Minibinder design against SecB from Nitrosomonas nitrosa

This site on the preprotein translocase subunit SecB posed the problem of gripping a largely polar surface. A strand rich in glutamate ran beside a few hydrophobic side chains, with acidic and basic groups scattered around them. Covering such groups generally costs their hydration, which new hydrogen bonds or ion pairs have to repay. All structures and binding effects described here were computed, and none was measured.

Target sequence: MLPSLIQLIKICFVGIKVWPHDPDRPTVQDATSFDFNGVEIQEGSETHILNNDEDQSFYRVILRVSIANRVGKIAPYDVDVCVYGDFHINKNVPIEEREDLITVNGCSMLYGAIREQVMTLSARSIHGMLILPTVHFRDKIKKREEPPSRKQPKTRKPKASG

Starting binder, 79 residues: MNEEILKELKELIEEYADIYFLFKKEGNRLSFNFRVKEGKEPSFRPWRIFELLEGLSLEEKEEVMKKVEEFVKERRKKQ

Predicted starting complex, target first:
């Protein structure tokens, strides 16, 4: 059992696209040991407090990861996966720290789920199994130059626990 | 061409972001994140950012990203 202050309650894949990149490609490496250096990977996240939560302890994180293969090195598959998770955070966490913790830890958990989906869907596909690279999300923590209109008394430390 | 995309990115940031928007490039990896304004329902409309950037060259993306960062910094100074 995790002693974690953050618990994943719900996960939902909004959309999953894993499609072999080929309309006549002459040379695409087998996906089994593909090197992602030079591949353009777009990822984005959104963190949202859930409505009707009197304690402000329930959050949704949305994560999307895309490899469109339009520029840069060509990966064996086009990838576009969007997932959200609903999370509960312990009330003992100061309110001003919750969004950062939810964002970093939530994105880490959701990215793991995306990696597993991409592996599963590509495992029996024509270019072989694609394993997305390991990443971290610590850079999603707000900097000291925080927006002034929200959660006034924030003093920021990285809250990553991935 | 870049100005139309830049305009739409600025509108998305103003409508959906709670002042916080991180846009970062590490080699060929592009990432962004934002926090949804209080009172906004979760939606996928802001995810048009992916489509807007997808059609740009790497050089065009860098230019747009730089201007978006300038825009975000200017918003903060006006507050």
């Amino acid at each position: 059992m995790l002693p974690s202050l953050i618990q994943l309650i719900k996960i939902c894949f909004v959309g999953i696209k894993v499609w072999p990149h080929d309309p006549d490609r002459p040379t695409v490496q087998d996906a089994t040991s593909f090197d992602f250096n030079g591949v353009e990977i777009q990822e984005g996240s959104e963190t949202h407090i859930l409505n009707n939560d009197e304690d402000q302890s329930f959050y949704r994180v949305i994560l999307r990861v895309s490899i469109a293969n339009r520029v840069g090195k060509i990966a064996p598959y086009d990838v576009d996966v969007c997932v959200y998770g609903d999370f509960h955070i312990n009330k003992n966490v100061p309110i001003e720290e919750r969004e950062d913790l939810i964002t970093v830890n939530g994105c880490s958990m959701l990215y793991g789920a995306i990696r597993e989906q991409v592996m599963t869907l590509s495992a029996r596909s024509i270019h072989g199994m694609l394993i997305l690279p390991t990443v971290h999300f610590r850079d999603k923590i707000k900097k000291r130059e925080e927006p002034p209109s929200r959660k006034q008394p924030k003093t920021r430390k990285p809250k990553a626990s991935g | 061409m870049n100005e139309e995309i830049l305009k739409e990115l600025k509108e998305l940031i103003e409508e959906y972001a709670d002042i916080y928007f991180l846009f970062k490039k590490e080699g060929n990896r592009l990432s962004f994140n934002f926090r949804v304004k209080e009172g906004k329902e979760p939606s996928f409309r802001p995810w048009r950012i992916f489509e807007l950037l997808e059609g740009l060259s790497l050089e065009e993306k860098e230019e747009v990203m730089k201007k978006v960062e300038e825009f975000v910094k200017e918003r903060r100074k006006k507050q």

In the starting model, the binder's second strand paired with the target's backbone from I41 to T47, and its second helix lay over the target's sheet. Each step added mutations to the template, meaning the best binder so far, and was compared with it. Mutations always refer to the binder, and the starting design was the first template.

Step 1. F34R+F50Y+E51N was predicted to bind more weakly. Binder F34 had rested against target E46, F50 had covered target Q42, E43, G44, R64 and S66, and E51 had formed a salt bridge with R64. The variant could not be placed reliably, so the cause remained unclear. The template was unchanged.

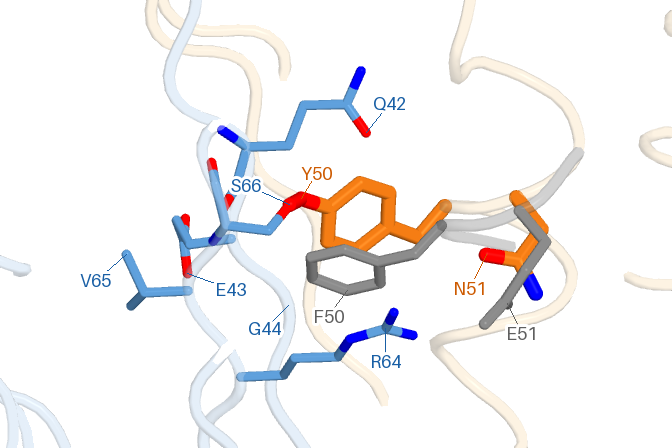
Binder F50Y+E51N with target Q42, G44, R64 and S66, the old side chains in gray, the new in orange and the target in blue. Each close-up shows one of several predicted models, with close polar atoms joined by dashes; the description keeps to bonds found in a majority of the models.

Step 2. Y20Q+K24Y+S57K left computed binding about level. Binder Y20 had leaned on target K142 and hydrogen-bonded to the I141 backbone, whereas Q20 bonded to the D139 backbone. Binder Y24 added a hydrogen bond to target D139, and position 57 still only grazed target V71. These gains may have offset the lost contacts. The mutations were not kept.

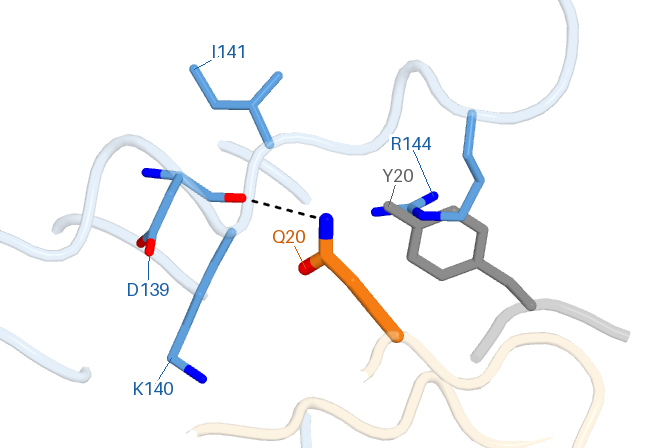
Binder Y20Q with target D139, K140 and I141, the old binder overlaid on the new pose.

Step 3. With Y20E+V36L+P42W, the modelled interaction again hardly changed. Binder W42 reached beyond the proline's partner, target H48, to R60, I62 and Y84, but binder F44 lost target I62. Binder L36 lacked the valine's backbone bond to target T47, and E20 lacked the tyrosine's bond to target I141. Wider coverage apparently only balanced these losses, and the template stayed.

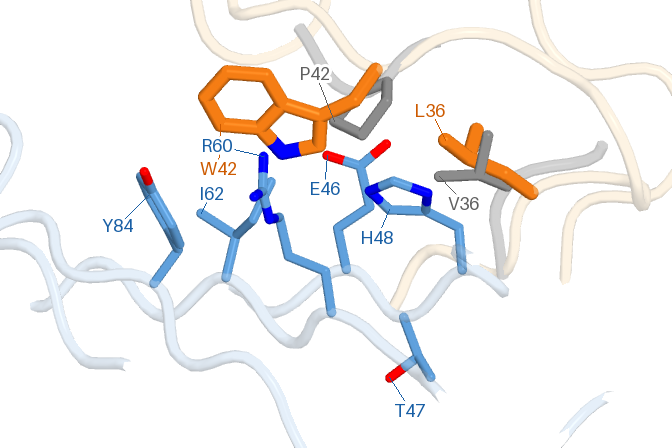
Binder P42W+V36L with target H48, R60, I62 and Y84.

Step 4. D18L+S43G+R76M ranked higher and became the template. Binder D18 gave up a salt bridge with target R150, and neither L18 nor M76 held a lasting contact. Binder G43, in the loop before the second helix, only brushed target I62. The pose shifted, perhaps helped by glycine's wider range of backbone angles, but the contacts did not explain the gain.

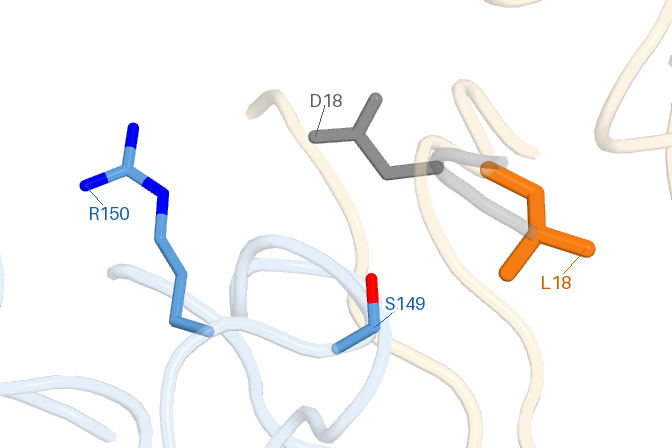
Binder D18L with target S149 and R150.

Step 5. Computed binding fell sharply with F32N+N33Y+K61D, which gave no dependable complex and was dropped. Binder F32 had lain over target G44 while its backbone bonded to target E43, S45 and K140. Binder N33 had hydrogen-bonded to target S45, and K61 had engaged target E40 and Q42. Losing the ring over the glycine and putting an acid near target E40 were both plausible causes.

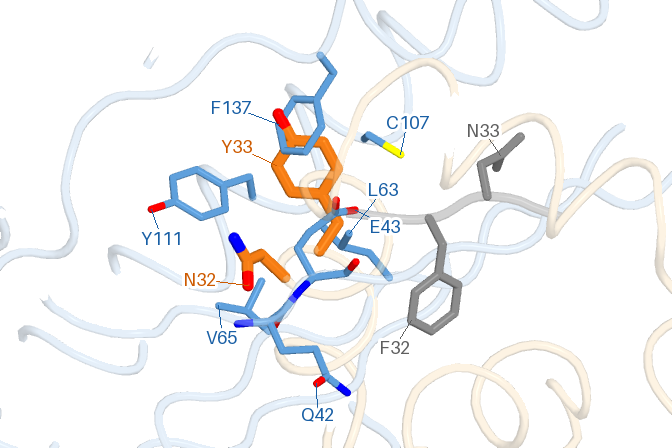
Binder N33Y+F32N overlaid on the template's pose, with target Q42, E43, Y111 and F137.

Step 6. F34V+R45L+F50M+L58F strengthened the modelled interaction and was carried forward. Binder V34 kept the backbone pairing with target S45 and T47, in keeping with valine's preference for strands. Binder R45 had scarcely reached target E46, but L45 settled against it, and the backbones of binder G43, F44 and L45 all hydrogen-bonded to it. Binder M50 lay on target Q42, R64 and S66, losing the ring's contacts with E43 and G44, while binder F58 newly met target E40. Enclosing target E46 with backbone partners probably helped, though no mutation was isolated.

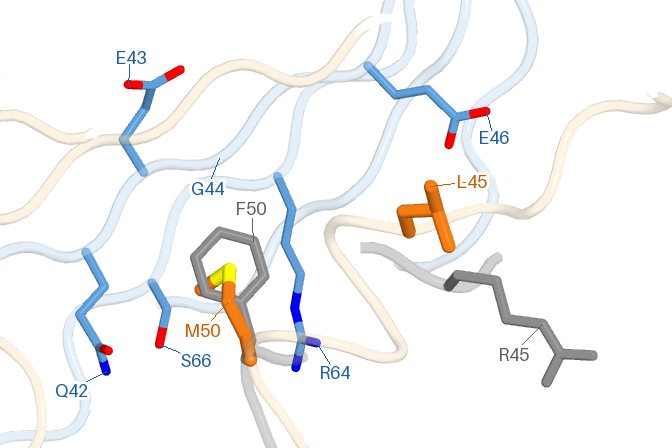
Binder F50M+R45L with target Q42, E46, R64 and S66.

Step 7. I19P+L30I+K61H was predicted to bind more weakly and was set aside. Binder I30 kept the strand pairing and added contact with target Q42. However, binder H61 lost the lysine's salt bridge to target E40 and hydrogen bond to Q42, plausibly because histidine is shorter and mostly neutral. Binder position 19 stayed off the interface, although proline could have disturbed the first strand.

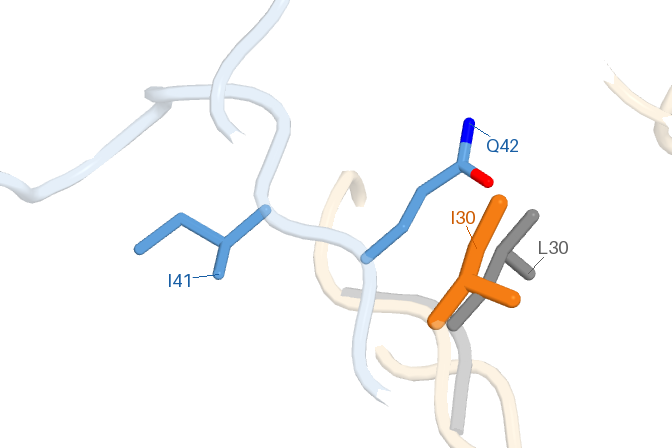
Binder L30I with target I41 and Q42.

Step 8. E26I+V34E+R35H ranked far lower, leaving the template in place. Binder E26 had made no persistent contact, but R35 had formed salt bridges with target E99 and D100 and a hydrogen bond to the K140 backbone. Histidine was unlikely to match that reach and charge, and binder E34 would have put an acid beside target E46. Both explanations were tentative, since the complex could not be modelled with confidence.

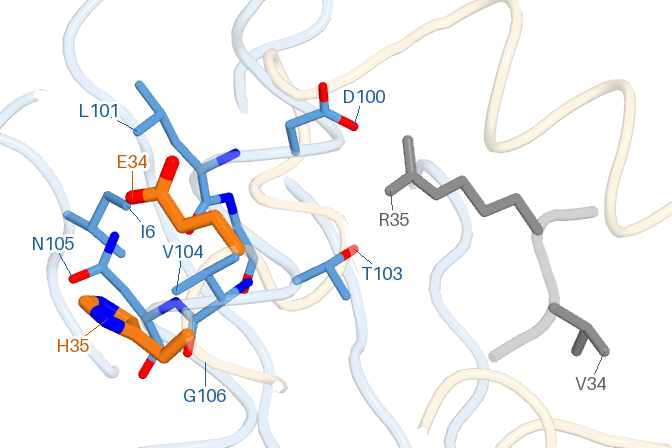
Binder R35H+V34E overlaid on the template's pose, with target D100, T103 and V104.

Step 9. With F32Q+V34E+M50K+K61Q, the modelled interaction became much weaker, and no trustworthy arrangement emerged. The mutations removed the binder's ring over target G44, its nonpolar contact with target E46 and its charge partner for target E40. Binder K50 would also have brought a positive charge toward target R64, where methionine had fitted. Any of these could have contributed, and none was kept.

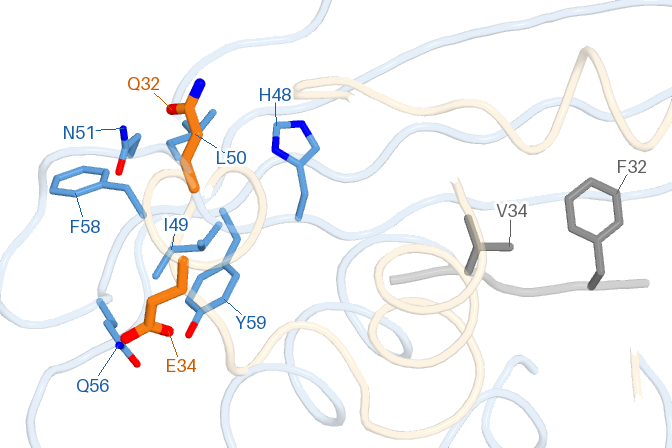
Binder F32Q+V34E overlaid on the template's pose, with target H48, I49 and L50.

Step 10. N28R+S31D+E54Q sent computed binding steeply down and was discarded. Binder N28 had fitted against target G38, bonding to its backbone and that of I41. Binder S31 had touched target E43, and E54 had formed a salt bridge with target R70. The variant's position was uncertain, but crowding by arginine, repulsion between acids and loss of the ion pair were all possible.

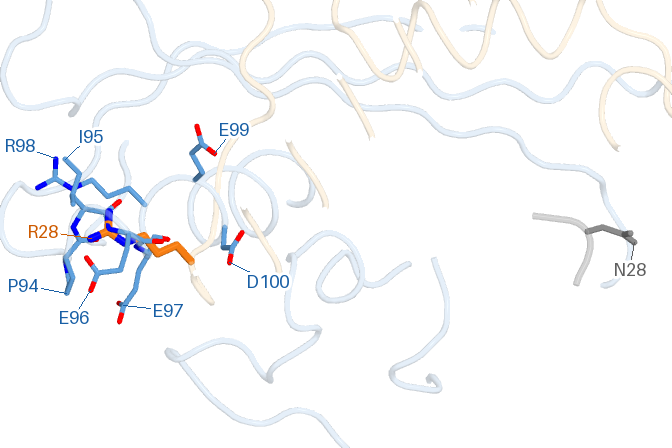
Binder N28R overlaid on the template's pose, with target E97, R98, E99 and D100.

Step 11. V36I+E51N+M76R was predicted to bind more tightly and became the template. Binder I36 kept valine's branched shape, its contacts with target E46 and H48, and its backbone bond to T47. Binder N51 hydrogen-bonded to target R64, which the glutamate had by then only skimmed. The restored binder R76 formed a salt bridge with target E145, and binder K37 gained one with target E99. These polar links may have supplied the gain. E51N had also appeared in step 1, so it was not harmful in every setting.

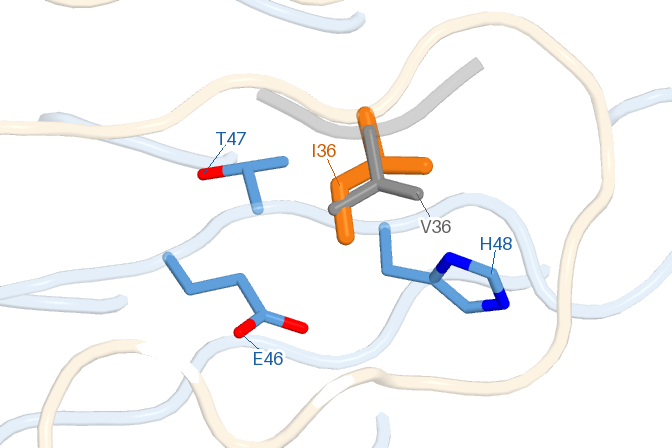
Binder V36I with target E46, T47 and H48.

Step 12. L30R+F44N+F58H+K61Q ranked lower and was not adopted. Binder N44 kept the backbone bond to target E46 but vacated the hydrophobic patch of target V14, I62 and Y84, a likely cost. Binder Q61 lost the hydrogen bond to target Q42, and K37 lost its salt bridge. A new ion pair between binder R30 and target E40, and contact between binder H58 and target V71, did not compensate.

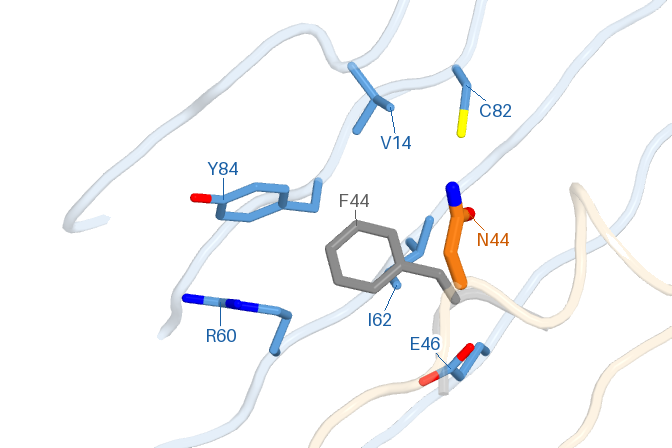
Binder F44N with target V14, E46, I62 and Y84.

Step 13. Computed binding went down with L18M+L22V+V34M, so the template stood. Binder M18 remained away from the target, and the shorter V22 no longer reached target K142. Binder M34 made the same contacts as valine, but K37 separated from target E99. The lost side-chain contacts may have mattered, while methionine's own effect at position 34 could not be distinguished.

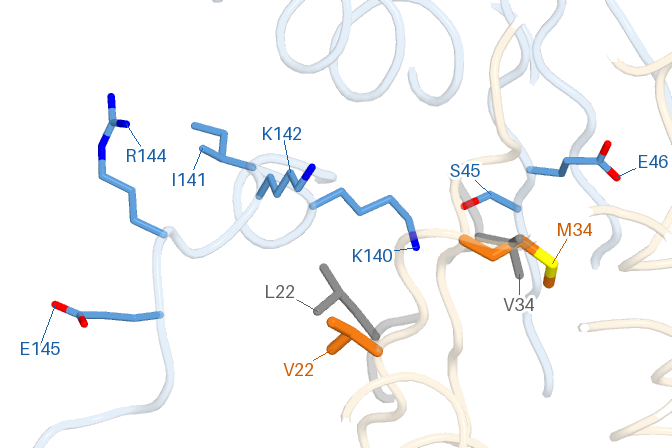
Binder V34M+L22V with target S45, E46 and K142.

Step 14. N28L+R29E+F32Y was predicted to bind far more weakly and was rejected. Binder L28 lacked the amide that could bond to target G38, whereas R29 had only brushed target I41 and V135. Binder Y32 added a hydroxyl to the ring over target G44, where there may have been no room or partner for it. Without a reliable model of the complex, these remained conjectures.

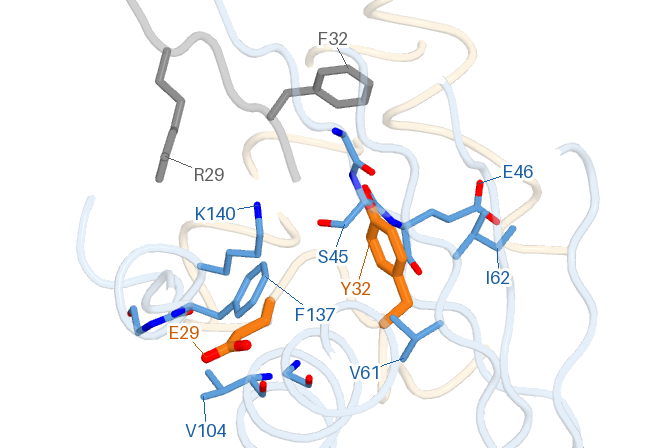
Binder F32Y+R29E overlaid on the template's pose, with target G44, S45, F137 and K140.

Step 15. V34F+E41D+K61D greatly weakened the modelled interaction, gave no credible placement and was not kept. Binder E41 had been marginal, just reaching target H48. Phenylalanine had served at binder position 34 in the starting design, though it might no longer have fitted the revised surroundings of target E46. Binder D61 replaced the lysine bonded to target Q42 and, as in step 5, risked repelling target E40.

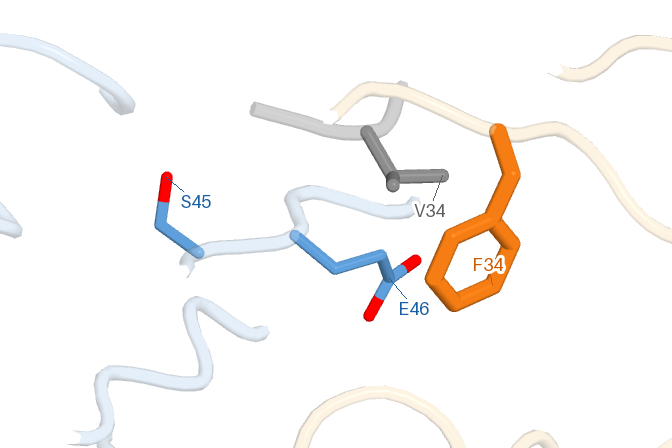
Binder V34F with target S45 and E46.

Step 16. L18H+K24E+V34L+E41Q ranked lower, and the template was retained. The pose shifted, and binder H18 hydrogen-bonded to target E99 while binder K37 lost its salt bridge there. Binder L34 kept the strand pairing but no longer touched target E46, and E24 and Q41 lost their predecessors' faint contacts. The looser fit along the strand may have outweighed the new bond.

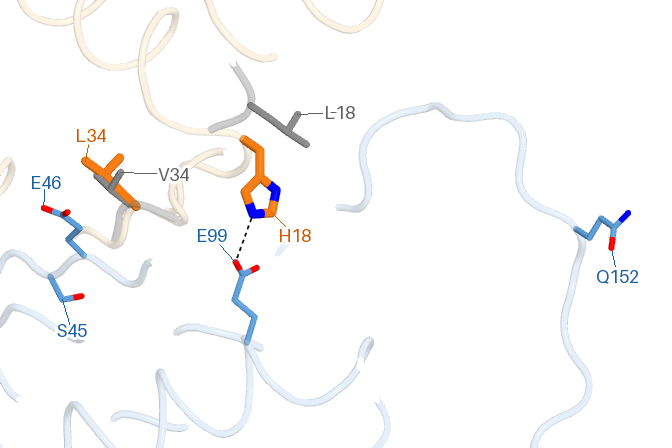
Binder V34L+L18H with target S45, E46 and E99.

The best design was the template from step 11. It ranked far higher than the start, had a confidently modelled interface, and carried D18L+F34V+V36I+S43G+R45L+F50M+E51N+L58F.

Final binder sequence: MNEEILKELKELIEEYALIYFLFKKEGNRLSFNVRIKEGKEPGFLPWRIMNLLEGLSFEEKEEVMKKVEEFVKERRKKQ

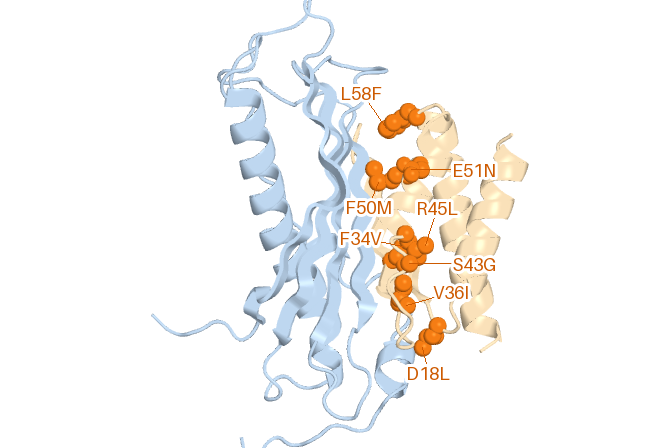
The whole final complex, with the target pale blue, the binder pale orange and side chains that differ from the start as orange spheres.

The predictions favored a binder whose residues 28 to 36 paired with the target's backbone from I41 to T47. Along that stretch they favored the small amide of N28 at target G38, F32 over target G44, and the branched nonpolar V34 and I36 against target E46. Binder residues 43 to 45 offered that glutamate backbone hydrogen bonds, while the aromatic F44 and W47 covered the hydrophobic area around target V14. Binder M50 and N51 met target R64. Basic side chains suited the edges: binder R35 and K37 at the target's E99 and D100 patch, K61 at target Q42 near E40, and R76 at target E145.

Mutations always came in groups, so the warnings applied to combinations. Every variant that replaced binder N28, F32, R35 or K61 ranked lower, as did the one that made F44 small and polar. The predictions also disfavored sets that put a charge at binder position 34 or an acid at 31 or 61, and extra contacts did not by themselves raise computed binding.